# Side-chain swaps in a minibinder against a DUF4031 domain-containing protein

The target was a DUF4031 domain-containing protein from the Rhizobium/Agrobacterium group.

Target sequence: MAVYVDRSRHKLGRMITCHMLADTLDELHAMARRIGSQPGWFQMSRTGVPHYDIPLFRRADAIRFGAVEVGRRETAAIMDRTRLPEYDQRRLSASTTA

Starting binder sequence: MSIEDKLRKAGVDPEKLIAEVVAKGEMTEAEALEIIEGLLENVEKMSPEEREAVYADFKQSAIKIRKVSAEVVDKVIEAIKKILQ

All structures and binding outcomes described here were computed by a structure prediction model, and none was measured.

## E26Y, L39E, F58L and S61Q

The first variant made four swaps in the starting binder, which served as the template. Binder loop residue E26 had a backbone hydrogen bond with target R64, L39 (helix 3) and F58 (helix 4) lay against target F57, and S61 (helix 4) grazed target R58.

The result was a predicted loss, and the template was kept. The variant could not be placed reliably on the target. Adding a charge and removing an aromatic ring beside target F57 may have spoiled a hydrophobic patch, although no single swap could be blamed.

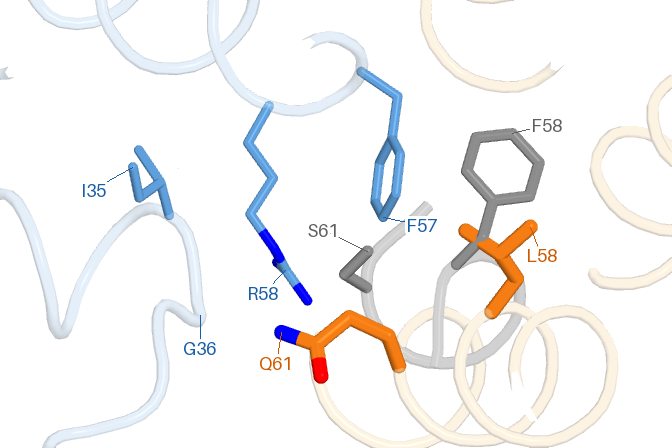
S61Q and F58L are overlaid on the template pose, with old side chains in gray, new ones in orange, and target I35, F57 and R58 in blue. These views use one predicted model apiece and draw its polar contacts as dashes; a bond that most other predictions lack is treated as absent in the text.

## E31D

Binder E31, in helix 3, rested against target R64 and formed a salt bridge with it. Aspartate kept the charge on a side chain one carbon shorter.

This variant was expected to be a much weaker binder and was set aside. Its binding mode was uncertain. The shorter acid may have reached the arginine less easily, but that did not establish the salt bridge as essential.

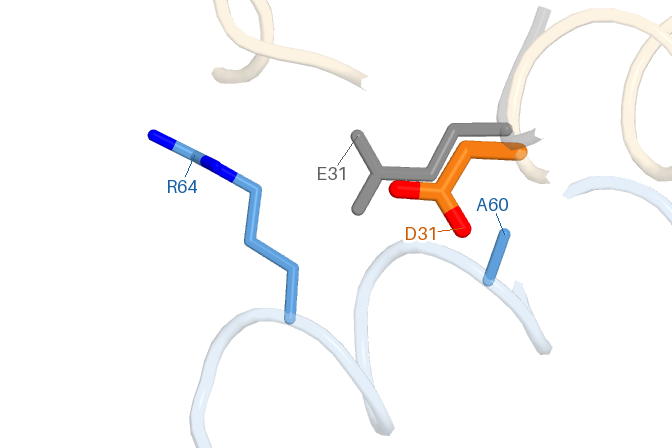
E31D is shown with target A60 and R64.

## R66W

Tryptophan replaced binder R66 in helix 4. The arginine had formed a salt bridge with target D61 and a hydrogen bond to the backbone of target A60, while lying against the like-charged target R64.

A predicted loss followed, so the template stood. No dependable pose emerged. In this background, giving up the arginine's polar contacts may have cost more than was gained by relieving the charge repulsion.

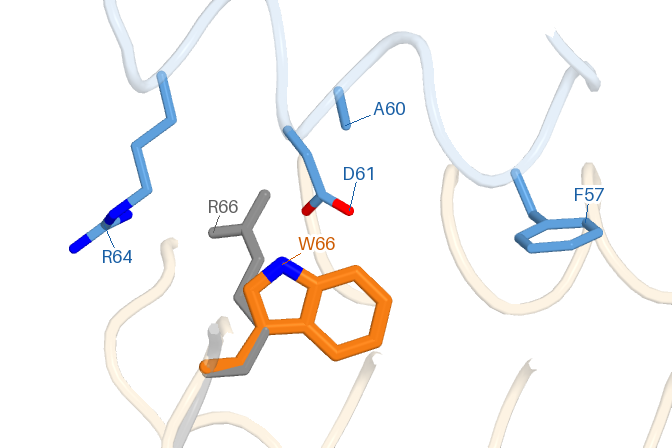
R66W is overlaid on the template pose beside target F57, A60, D61 and R64.

## E34S

Binder E34, in helix 3, formed a salt bridge with target R59, touched target A60 and hydrogen-bonded to its backbone. It was swapped for serine.

The variant was expected to be a weaker binder and was dropped. Its contacts could not be assigned, but a short, neutral side chain would probably have been unable to maintain the pairing with target R59.

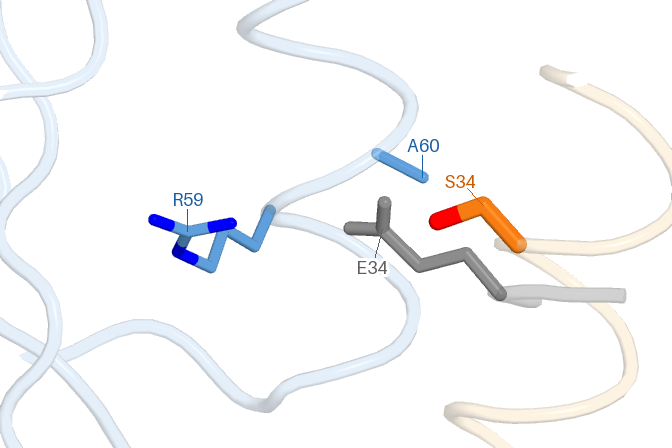
E34S is shown with target R59 and A60.

## E34D, N42L, E50R and I65L

In binder helix 3, E34 paired with target R59, while N42 nestled against target M15, L56 and F57 and hydrogen-bonded to the backbone of target I16, L56 and F57. In helix 4, E50 formed a salt bridge with target R14, and I65 contacted target I35, D61 and F65.

Swapping all four gave a large predicted loss, and none was retained. The model found no convincing arrangement of the complex. Leucine lacks the hydrogen-bonding amide of asparagine, and E50R would have set a positive charge against target R14. Either could have contributed, as could the two more conservative swaps.

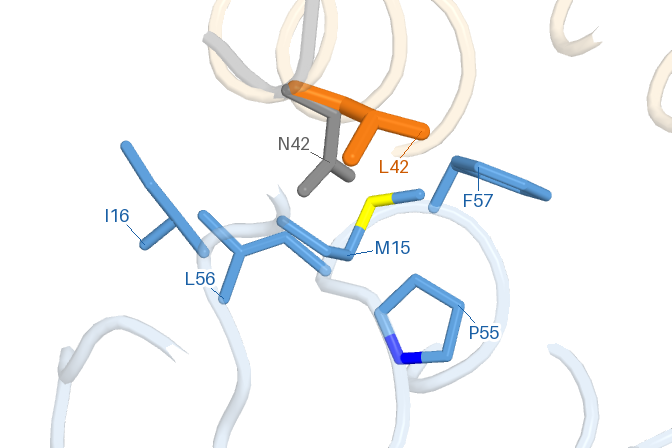
N42L is overlaid on the template pose among target M15, I16, P55, L56 and F57.

## F58A

Binder F58, the helix 4 aromatic residue that leaned on target F57, was cut back to alanine.

The predicted loss was large, and phenylalanine stayed. Although the new pose was unreliable, a plausible explanation was that removing the ring left a gap beside target F57 and perhaps loosened the binder's own helix packing.

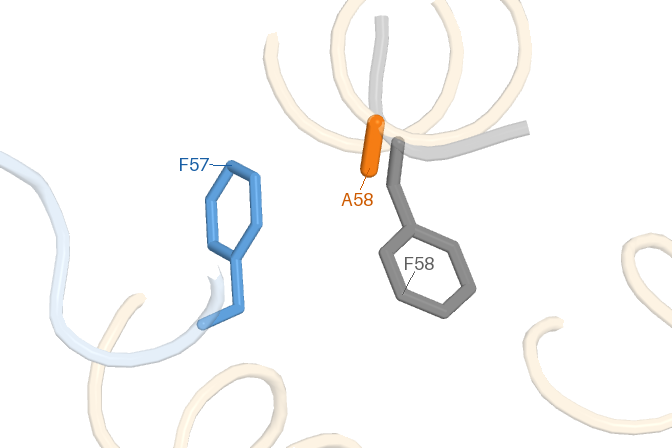
F58A is shown with target F57.

## G38L

Binder G38, in helix 3, made only glancing contact with target L56 and F57. Leucine introduced a bulky hydrophobic side chain there.

The variant was expected to be a much weaker binder, leaving the template unchanged. With no trustworthy pose, the contacts did not explain the result. The extra bulk may have needed an adjustment of the interface that this particular template did not support.

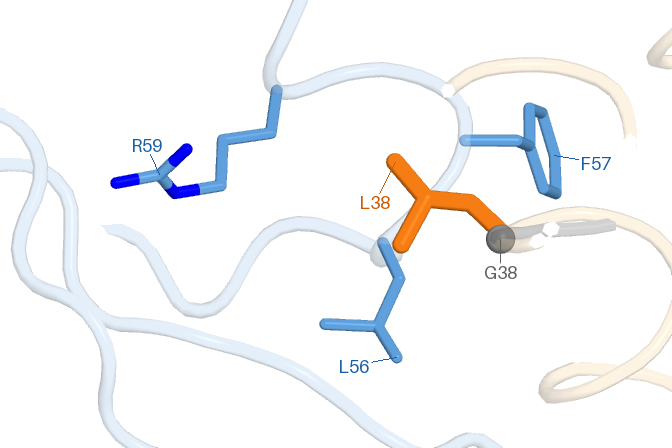
G38L is overlaid on the template pose near target L56, F57 and R59.

## M46E

Glutamate replaced binder M46, which lay against target R14 and M15 from the loop between helices 3 and 4.

This swap brought a large predicted loss and was discarded. The glutamate's contacts remained undefined. An acid might seem suited to a nearby arginine, but the site probably depended more on the flexible, nonpolar surface of methionine.

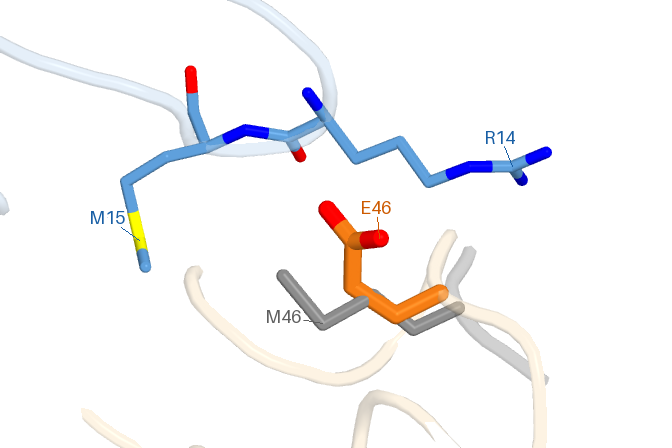
M46E is overlaid on the template pose beside target R14 and M15.

## E26S, E34D, E41R and E50R

Four binder glutamates were swapped together. E26 had a backbone hydrogen bond with target R64, and E34 and E50 paired with target R59 and R14, respectively. E41, in helix 3, touched target L56 and formed a salt bridge with target R9.

The combination was expected to be a much weaker binder and was not carried forward. It had no well-defined position on the target. Two new arginines facing an arginine-rich surface suggested electrostatic repulsion, though the individual effects could not be separated.

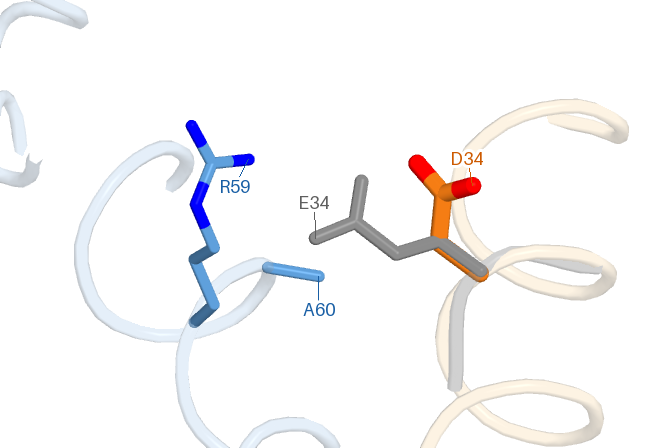
E34D is overlaid on the template pose near target R59 and A60.

## I35E

Binder I35, in helix 3, sat against target A60 and was swapped for glutamate.

A large predicted loss resulted, and isoleucine was kept. No reliable contacts were obtained. The methyl group of target A60 offers a carboxylate nothing in return for shedding water, so partial burial of the charge was a likely cause.

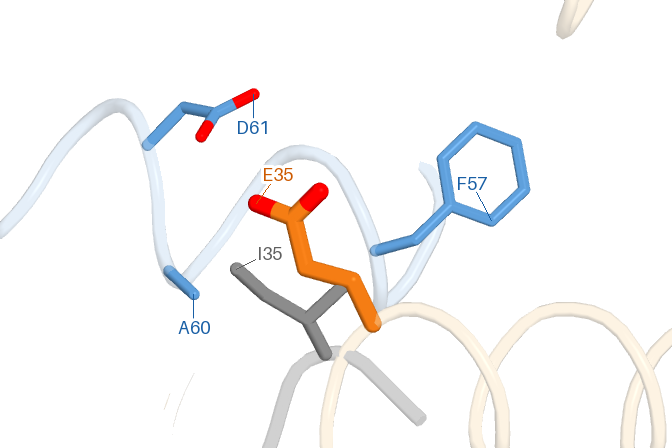
I35E is shown with target F57, A60 and D61.

## N42V

Valine alone replaced binder N42, the helix 3 residue that hydrogen-bonded to the backbone of target I16, L56 and F57.

The variant was expected to be a weaker binder, and asparagine remained. The pose was again uncertain. Like the leucine tried earlier, valine has no side-chain donor or acceptor, so it probably left the target's backbone groups without a partner.

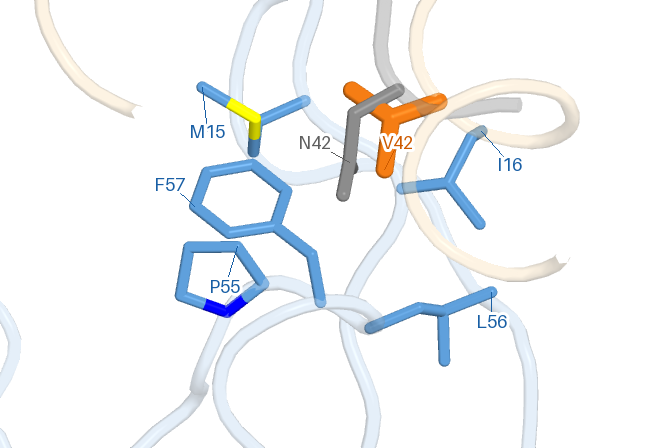
N42V is shown among target M15, I16, P55, L56 and F57.

## R66F

Binder R66, which contacted target A60, D61 and R64 from helix 4, was swapped for phenylalanine.

The model returned a large predicted loss, and the template stood. The ring's placement was not established. Phenylalanine cannot donate a side-chain hydrogen bond, whereas arginine and tryptophan can, which may explain why it fared worst of the three beside target D61.

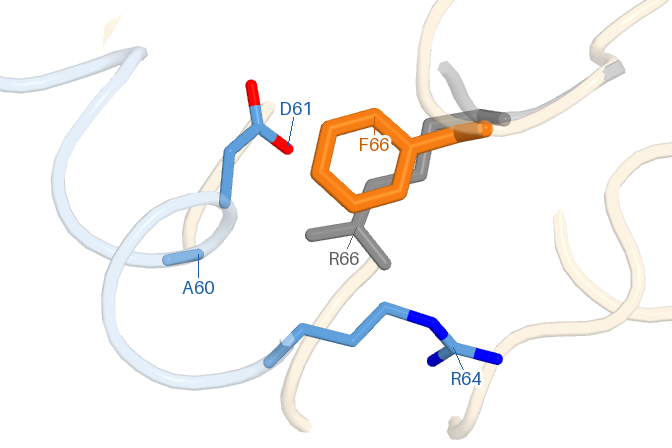
R66F is overlaid on the template pose beside target A60, D61 and R64.

## E26M, E34N, E50D and I65V

This variant altered binder E26, E34 and E50, which engaged target R64, R59 and R14, respectively. It also shortened binder I65, which rested on target I35, D61 and F65.

Together the swaps produced a large predicted loss, and all were dropped. No credible pose was available. A neutralized acid, a shortened acid and a smaller hydrophobic side chain could each have eroded the interface, but their shares were unknown.

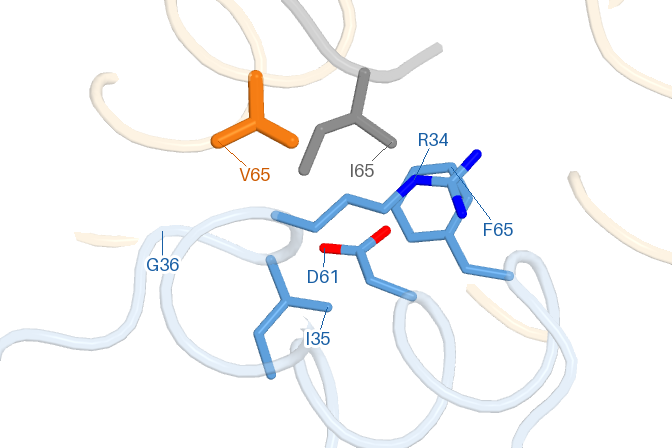
I65V is shown with target R34, I35, D61 and F65.

## E34Y

Tyrosine took the place of binder E34, the helix 3 partner of target R59 and A60.

This variant was expected to be a much weaker binder and was not kept. Its contacts were unresolved. As with serine, the negative charge was gone, and the difficulty of fitting a large ring may have added to the penalty.

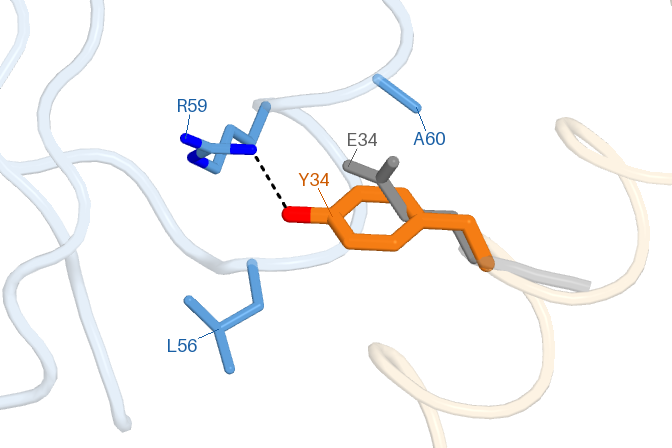
E34Y is shown with target L56, R59 and A60.

## E41V

Binder E41, in helix 3, lay against target R9 and L56 and formed a salt bridge with that arginine. It was swapped for the smaller, uncharged valine.

The result was a large predicted gain, and the variant became the template. V41 settled against target I16 and L56, and binder S61 acquired a hydrogen bond to target R58. A compact hydrophobic side chain apparently suited the two aliphatic target residues well enough to outweigh the lost salt bridge.

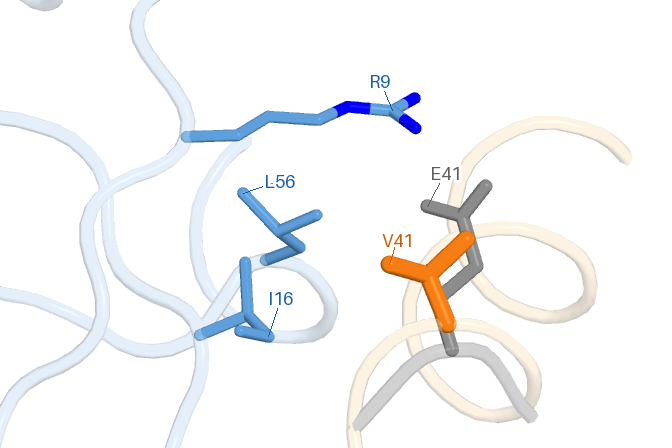
E41V is shown with target R9, I16 and L56.

## G38L, A62L, R66W and S69E

Four swaps were made in the template carrying V41. Binder G38 (helix 3) only brushed target L56 and F57, while R66 (helix 4) bonded to target A60 and D61 and lay close to target R64. Neither A62 (helix 4) nor the loop residue S69 contacted the target consistently.

The variant was expected to be a stronger binder and became the template with all four swaps. L38 fitted against target L56 and F57, and W66 lay on target A60 and R64 while hydrogen-bonding to target D61. L62 and E69 still made no persistent contact with the target.

Elsewhere, binder S61 gained packing against target R58 and a hydrogen bond to target D61, and binder I65 gained a backbone hydrogen bond with target R64. Binder E31 lost its salt bridge to target R64, and binder E34 and V41 no longer packed against target A60 and I16, respectively.

Broader hydrophobic contact and less repulsion near target R64 may have helped. However, G38L and R66W had each given a predicted loss in the starting binder. Their effects therefore seemed to depend on V41, on each other or on the accompanying swaps, and none could be credited alone.

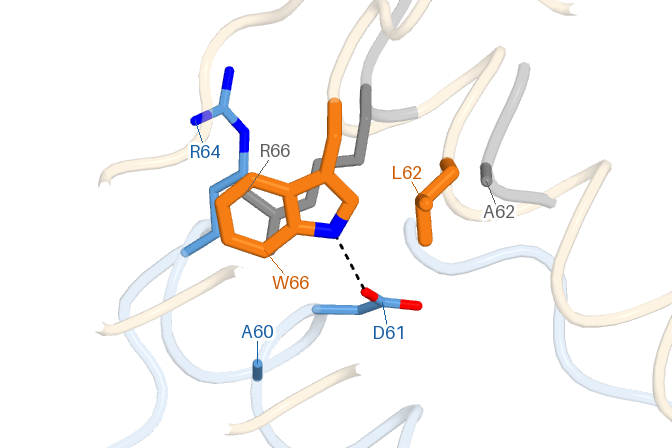
R66W and A62L are shown with target A60, D61 and R64.

## The resulting design and the target's preferences

The best design overall carried G38L, E41V, A62L, R66W and S69E. It had a confidently modelled interface and was expected to be a much stronger binder than the starting design.

Final binder sequence: MSIEDKLRKAGVDPEKLIAEVVAKGEMTEAEALEIIELLLVNVEKMSPEEREAVYADFKQSLIKIWKVEAEVVDKVIEAIKKILQ

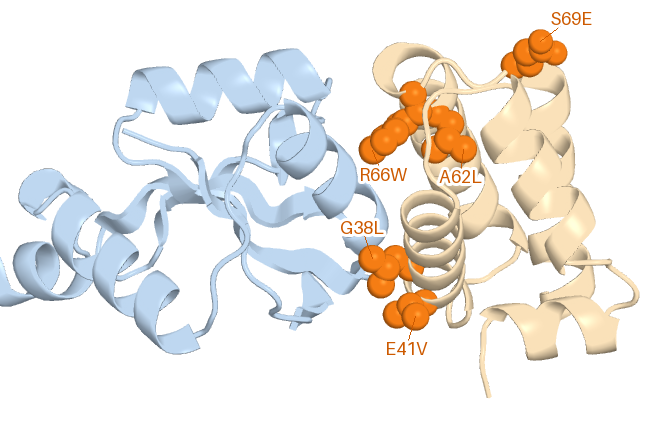
The final complex is shown with the target in pale blue, the binder in pale orange, and side chains that differ from the start as orange spheres.

The predictions favored hydrophobic cover for target M15, L56, F57 and A60, supplied by binder I35, L38, L39, M46, V54 and F58. The clearest single improvement was valine in place of glutamate at binder position 41. Amid these nonpolar contacts, they favored asparagine at position 42, which hydrogen-bonded to the target backbone.

Around this patch, the preferred design paired binder E26, E50 and D57 with target R64, R14 and R58, respectively. Binder I65 covered target I35 and F65, while binder S61 and W66 offered hydrogen bonds to target D61. Glutamate was also preferred at binder positions 31 and 34 in the starting template, although neither was among the final contacts.

The predictions disfavored acids at binder positions 35 and 46, alanine at 58, a nonpolar side chain at 42 and phenylalanine at 66. Arginines facing the target's own arginines also appeared unfavorable, though they were introduced only alongside other swaps. Leucine at 38 and tryptophan at 66 were favored only within the final combination, so added bulk at those positions was best judged together with its neighbors.